# Mutating a minibinder against a Halieaceae protein-tyrosine-phosphatase

The starting design was a 78-residue minibinder with a helix, a long acidic loop, three strands and a second helix. Its target was a protein-tyrosine-phosphatase from Halieaceae, possibly a single domain of it. All structures and binding changes here were computed, and none was measured.

Target: MMWFRPELRVLFVCTANVCRSPLAEAMLRHRLRAMGLGRRVQVRSAGTRVGQRGRRPDPRVVKVAGEAGVSLGRIRAAPLVPDMLANSDYVLVMDRGHLSDITVLMGDAPVPESVRLLGEYVSAETAEADIADPYFGHLEGFVEVFSQIDRALDGLVPDLQQRLRGSGLAL

Starting binder: SYKELIKEIRKAARRLRGEEDEDDEDDDDYEGVWIEEDPDGNEYFEYEDINGNAYYGDVDHPDFEEALRELLEEIRAQ

In silico complex, binder last:
């Protein structure tokens, strides 16, 4: 069989999947590709309350990401479904409201331990507070969200690398 | 030629997902089907089906086009 499955799967989750989670997806994918890990780690995003599948990311997110050389062109809004949670090694939510939404989505089923706040990966001090929804604010809010995600990825990427080394796979 | 196969796969995947296509002419990599490039310039194909299963394949693999034809037939059969 020519096709491969990824060794790790990372899912970012926000509400509508047009601002925070597609930005996080694009930023992590960008880093992983620069490290030669793009085939080994699948990165996706989804929304807890997506009305219409297929929506493009918010233009303000595209602008902020583009200034950093990060493309969101492939990302489209997708509704979060329970199978995505079960199939992901990391489920990284932007705020505590998303944790509550996932609890509701799972009903009587347990929420997987893979579900964590993305802000928990900001270095050292504490689990980071929520990464707030920038949608109703000015462009500066989107720059701040980019910065918050960027700092969280500084903690996440080493964790991904450690798990990849534990699998014994080398390129 | 594999680029034509990728266009057909995108079309089939879009139809299977029932997604709106008003802007699709400008977005060749939308439908969960991508060609990506690593830092060494090596290209790889990535496809995600409607169940979230990922398919990865190296573009320079000698069986790449045949694998794309098989994938296209599989998608069309759904």
């Amino acid at each position: 069989m020519m096709w491969f499955r990824p060794e790790l799967r990372v899912l970012f989750v926000c509400t509508a999947n047009v601002c925070r989670s597609p930005l996080a997806e694009a930023m992590l994918r960008h880093r992983l590709r620069a490290m030669g890990l793009g085939r080994r780690v699948q990165v996706r995003s989804a929304g807890t309350r997506v009305g219409q599948r297929g929506r493009r990311p918010d233009p303000r997110v595209v602008k902020v990401a583009g200034e950093a050389g990060v493309s969101l062109g492939r990302i489209r809004a997708a509704p979060l479904v329970p199978d995505m949670l079960a199939n992901s090694d990391y489920v990284l939510v932007m705020d505590r409201g998303h944790l509550s939404d996932i609890t509701v989505l799972m009903g009587d089923a347990p929420v997987p331990e893979s579900v964590r706040l993305l802000g928990e990966y900001v270095s050292a001090e504490t689990a980071e507070a929520d990464i707030a929804d920038p949608y109703f604010g000015h462009l500066e809010g989107f720059v701040e969200v980019f910065s918050q995600i960027d700092r969280a990825l500084d903690g996440l990427v080493p964790d991904l690398q450690q798990r990849l080394r534990g699998s014994g796979l080398a390129l | 030629s594999y680029k034509e196969l990728i266009k057909e796969i995108r079309k089939a995947a879009r139809r299977l997902r029932g997604e709106e296509d008003e802007d699709d002419e400008d977005d060749d990599d939308y439908e969960g089907v991508w060609i990506e490039e690593d830092p060494d310039g090596n290209e790889y194909f990535e496809y995600e089906d409607i169940n979230g299963n990922a398919y990865y394949g190296d573009v320079d693999h000698p069986d790449f086009e045949e694998a794309l034809r098989e994938l296209l037939e599989e998608i069309r059969a759904q």

The binder's third strand lay along the target's N-terminal loop, with Y56 making a backbone hydrogen bond to target F4. Binder F45, Y55, A67 and L71 gathered around target W3. Elsewhere, the binder's acidic residues formed salt bridges with target arginines, including R33, R39, R44 and R74.

## 1. E31Y

E31Y was predicted to enhance binding greatly. Neither the glutamate nor the tyrosine at this binder loop position touched the target consistently, so direct contacts did not explain the gain. New contacts appeared elsewhere: binder Y55 met target R5, and binder F64 and L68 met target W3. This variant became the running best.

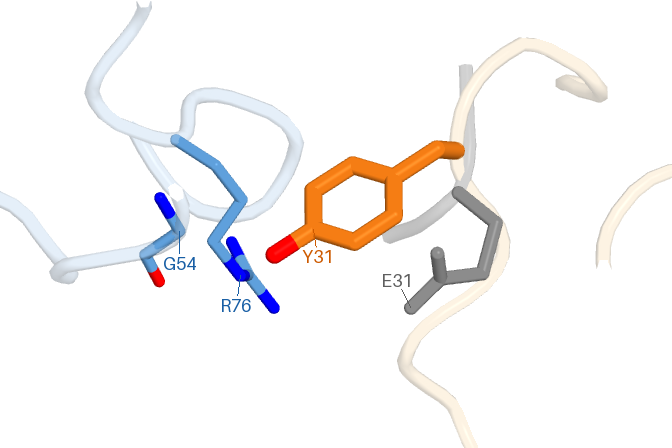
E31Y near target G54 and R76, with the old side chain in gray, the new one in orange and target residues in blue. These views use one predicted model apiece and draw its polar contacts as dashes; the text follows the consensus of the predictions, so the two can differ.

## 2. G52Q + A67V

What G52Q + A67V did, in the model, was reduce binding sharply. Binder G52, in the third strand, had grazed target R9 and Q42, while A67, in the second helix, had rested against target M2 and W3. The variant could not be placed reliably on the target. Either larger side chain may have crowded the interface, and both were discarded.

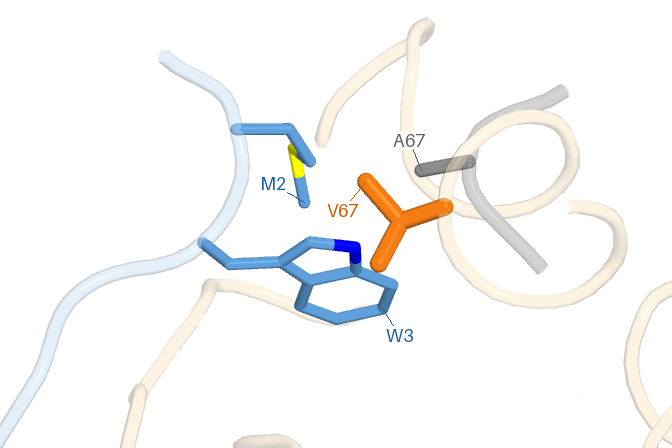
A67V beside target M2 and W3, with the variant laid onto the earlier pose.

## 3. E43R + Y56Q

With E43R + Y56Q, predicted affinity fell far below the running best. Binder E43, in the second strand, had only brushed target R39, but Y56 had lain against target F4, P6 and R39. No trustworthy binding arrangement emerged. Losing the aromatic ring or putting a positive charge near R39 could each have been responsible, and neither mutation was kept.

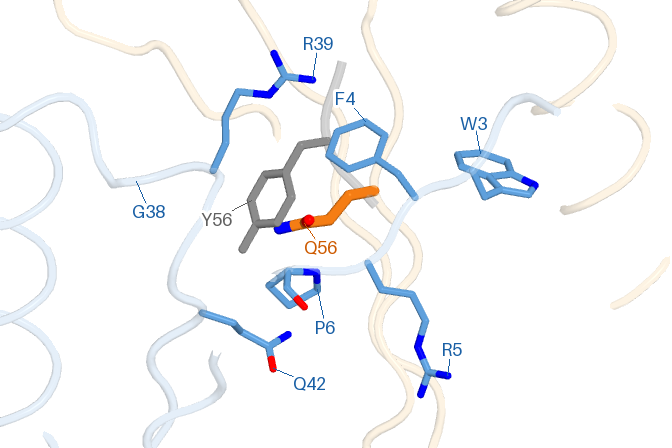
Y56Q among target W3, F4, R5, P6, G38, R39 and Q42.

## 4. L71M

The complex bearing L71M was predicted to be about as tight as the running best. Leucine and methionine both reached target W3 from the binder's second helix, suggesting that either hydrophobic side chain could cover the indole ring. Leucine stayed.

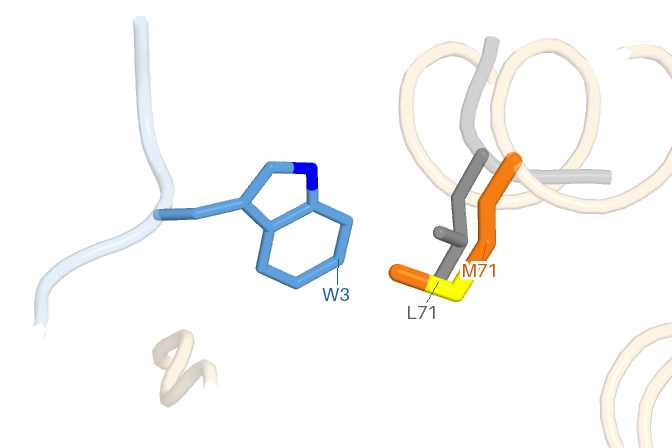
L71M next to target W3.

## 5. E46W + G57M

For E46W + G57M, the prediction was stronger binding. In the binder's second strand, E46 had formed salt bridges with target R44 and R74, whereas the tryptophan lay against target P6, R39 and Q42. In the third strand, methionine turned glycine's marginal approach into real contact with target M2 and W3.

Binder E48 also swapped its salt bridge to target R44 for a hydrogen bond to Q42. The added nonpolar contact plausibly outweighed the lost charge pairs, though neither mutation can be credited alone. Both joined the running best.

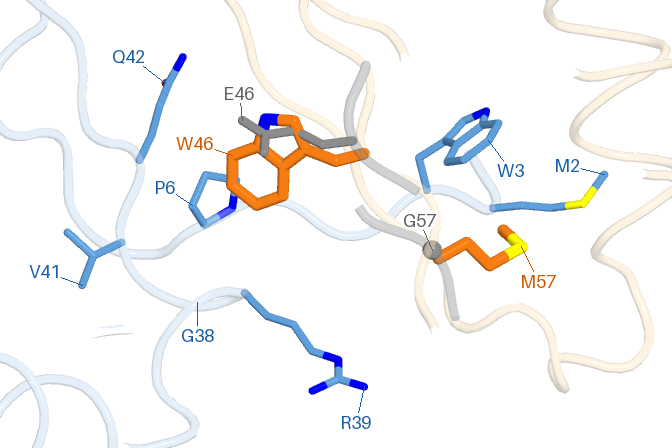
E46W + G57M with target M2, W3, P6, G38, R39, V41 and Q42.

## 6. N42D + Y56A

N42D + Y56A cut predicted binding heavily. Binder position 42, in the second strand, lost its faint contact with target R39. Alanine at 56 preserved the backbone hydrogen bond to target F4 but gave up the tyrosine's packing against F4, R5, P6 and R39. The binder shifted, and its D38 let go of R39.

The backbone bond evidently was not enough, although Y56 was again changed alongside another residue. The pair was dropped.

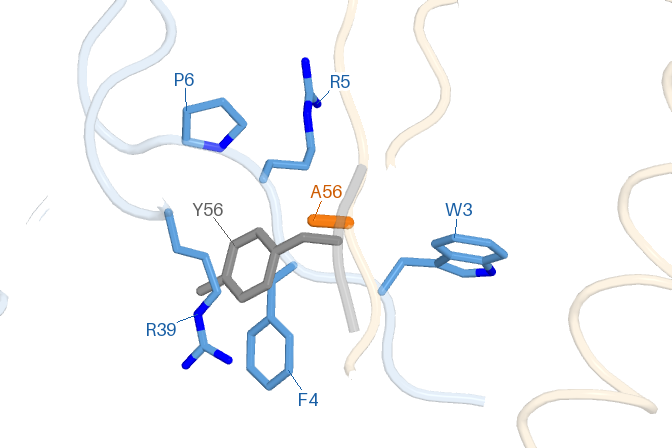
Y56A facing target W3, F4, R5, P6 and R39.

## 7. D38E

After D38E, computed affinity was lower than that of the running best. The aspartate in the binder's first strand had nestled against target R39 and formed a salt bridge with it. Glutamate only skimmed R33 and R39, and neighbouring binder P39 lost target A34 and G36. With the charge unchanged, the extra methylene probably spoiled the geometry. Aspartate remained.

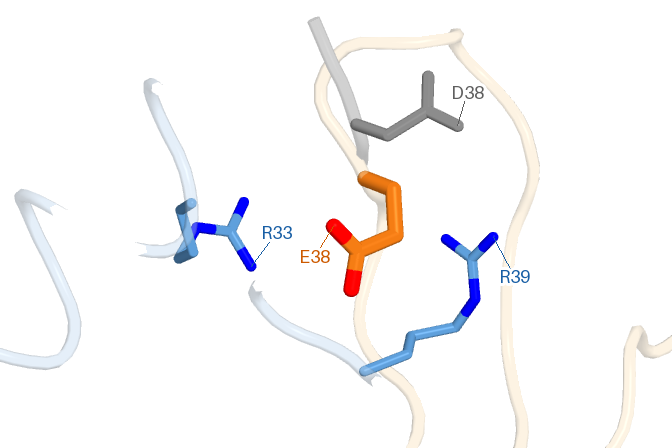
D38E near target R33 and R39.

## 8. E22W

The complex with E22W was expected to be tighter than the running best. Glutamate at this binder loop position had no lasting partner, while tryptophan settled against target R53, G54 and R76. A broad aromatic face suits arginine's flat, charged end and its aliphatic stem, which may explain the gain.

Binder E19 also gained a salt bridge to target R53, and binder Y31 now hydrogen-bonded to target E25 and R29. E22W was carried forward.

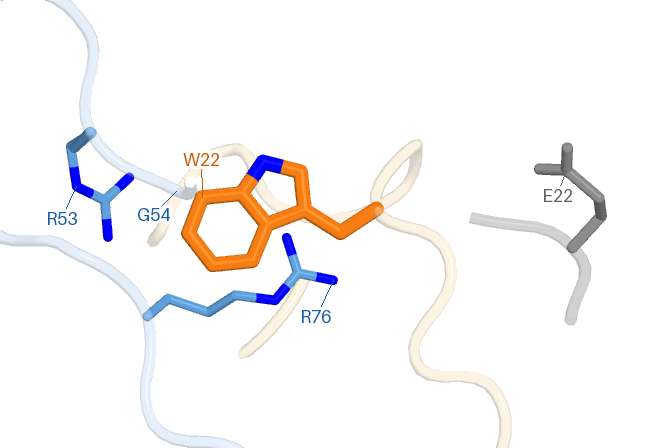
E22W with target R53, G54 and R76, the old binder laid onto the new pose.

## 9. P39W

P39W was predicted to weaken binding. Both residues touched target A34 and G36 from the loop after the binder's first strand, so the extra bulk found no new partner. Binder D38 meanwhile lost its packing against target R39. Proline may have held this turn in a useful shape, and it was retained.

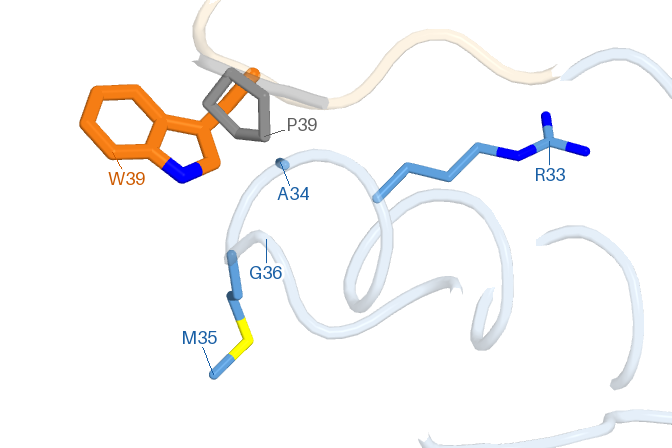
P39W beside target R33, A34, M35 and G36.

## 10. E19I + D23N

The modelled effect of E19I + D23N was to reduce binding. In the binder's long loop, E19 had paired with target R53, and D23 with target R56 and R76. Neither neutral replacement held on to the target, and binder W22 lost R53. Binder D27 picked up a salt bridge to R76, apparently too little to compensate. Both original acids stayed.

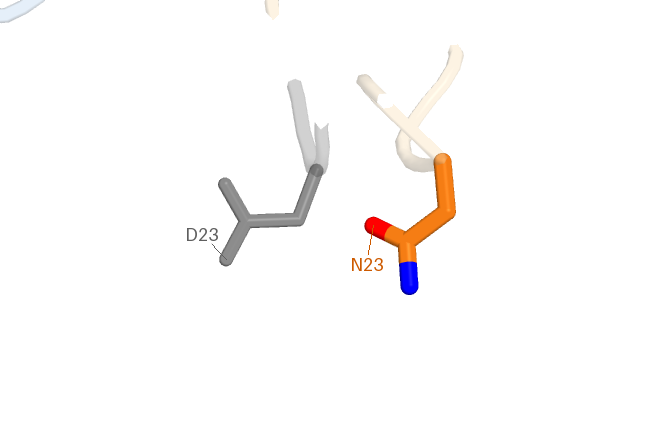
D23N, with the old binder laid onto the new pose and no target residue close enough to draw.

## 11. F45A

Predicted affinity with F45A was greatly diminished. Alanine in the binder's second strand still touched target W3, but a methyl group offers far less surface than a phenyl ring. Farther away, binder D29 lost its salt bridge to target R74, and Y31 its hydrogen bonds to target E25 and R29. Phenylalanine may have supported the binder's fold as well as the interface, and it was kept.

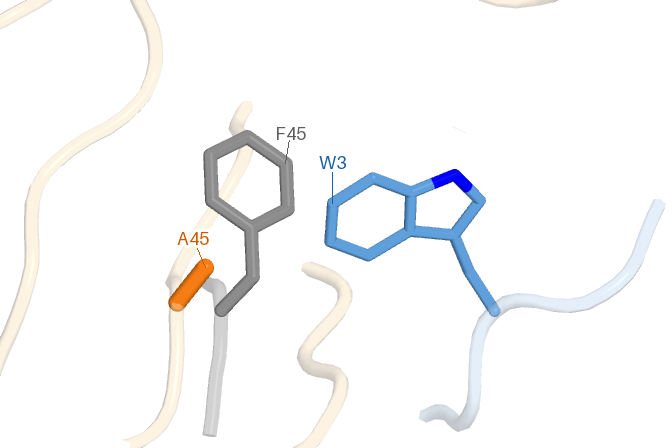
F45A next to target W3.

## 12. W22E + W34Y

The complex carrying W22E + W34Y was modelled as looser than the running best. Restoring glutamate at binder position 22 erased its contacts with target R53, G54 and R76, and the E19 salt bridge went too. In the first strand, W34 had leaned on target R29, whereas tyrosine hydrogen-bonded to R33 and touched R74. The decline agreed with variant 8, but left the effect of W34Y itself unresolved. Neither mutation was adopted.

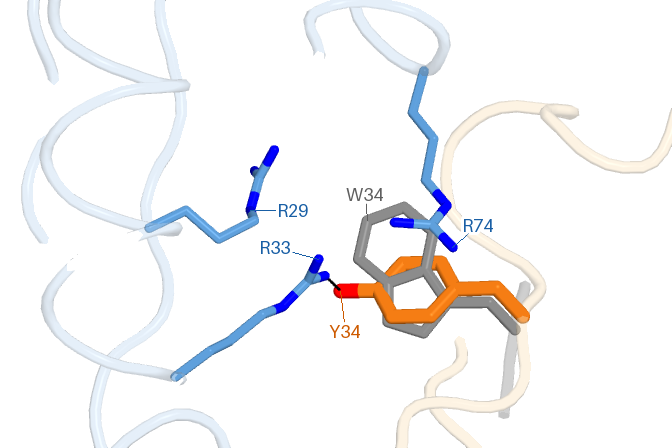
W34Y among target R29, R33 and R74.

## 13. Y44E

For Y44E, the prediction was much weaker binding. Tyrosine in the binder's second strand had lain against target R39. Glutamate kept that contact and even added a salt bridge, but the more distant bonds made by binder D29 and Y31 were disrupted. Since binder D38 and D58 already paired with R39, another acid may have been worth less than an aromatic ring. Tyrosine stayed.

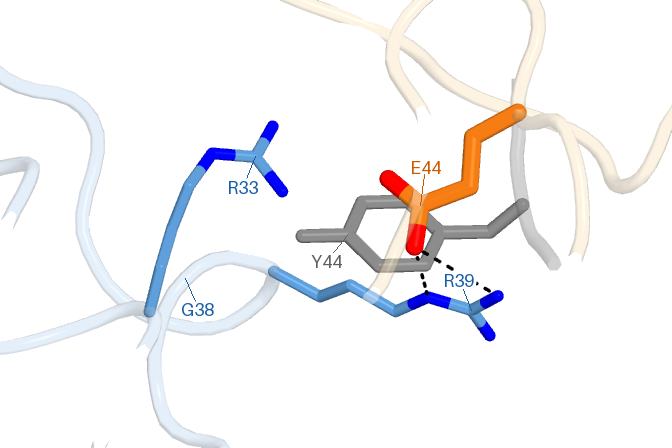
Y44E with target R33, G38 and R39.

## 14. A54E

A54E lowered computed binding by a large margin. Alanine in the binder's third strand had fitted against target P6 and Q42, while glutamate retained only Q42. Binder D38 also lost its packing against target R39. A longer, charged side chain probably suited this close approach to a proline poorly, and the mutation was rejected.

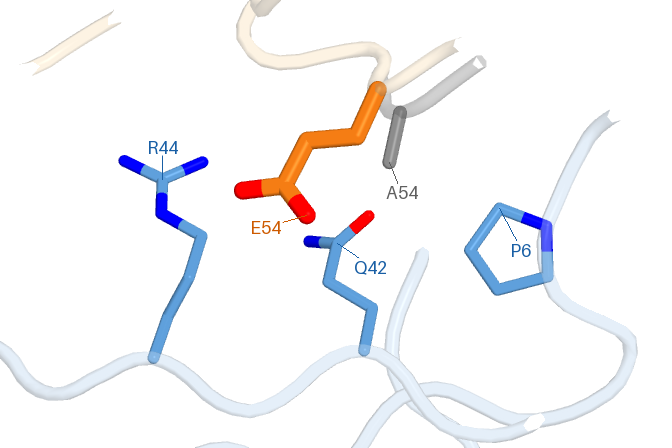
A54E near target P6, Q42 and R44.

## 15. D29E

With D29E, predicted affinity stayed about level with the running best. The aspartate in the binder's loop had held target R74 through packing, a salt bridge and a backbone hydrogen bond. Glutamate scarcely reached it, while binder A54 gained a backbone hydrogen bond to target R5. The R74 interaction thus seemed dispensable, at least in this setting. D29 was left in place.

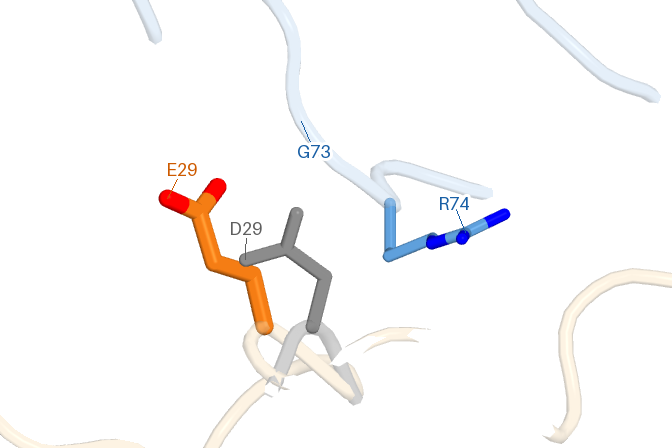
D29E beside target G73 and R74.

## What this target wants from a binder

The best design was variant 8, which carried E22W + E31Y + E46W + G57M. It had a confidently modelled interface and was predicted to bind far better than the start.

Final binder: SYKELIKEIRKAARRLRGEEDWDDEDDDDYYGVWIEEDPDGNEYFWYEDINGNAYYMDVDHPDFEEALRELLEEIRAQ

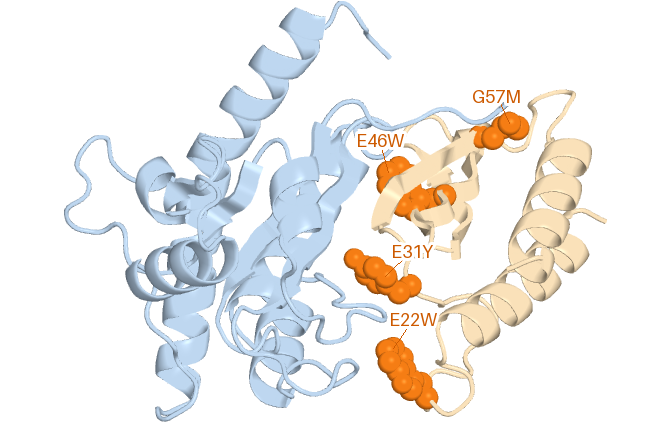
The final complex, with the target in pale blue, the binder in pale orange and side chains that differ from the start as orange spheres.

The predictions favor hydrophobic cover for the target's N-terminal loop, from M2 to P6. On the binder, that means a large ring at 45, a small alanine at 54 and leucine or methionine at 71. Y56 and the W46 and M57 pair also appear useful, though they were tested only in double mutants.

Around the target's arginines, the predictions favor aromatics as well as acids: binder W22 against R53 and R76, Y44 against R39, and Y31 near R29 and R74. Aspartate suits binder position 38, with proline next to it, and the acids at 19 and 23 are worth keeping as a pair. Position 29 tolerates either acid.

The changes to avoid, by these predictions, are stripping rings from the interface, lengthening D38, putting glutamate at 54 and enlarging 52 and 67 together. Trading an aromatic contact for a salt bridge can also be costly, even on a surface so rich in arginine.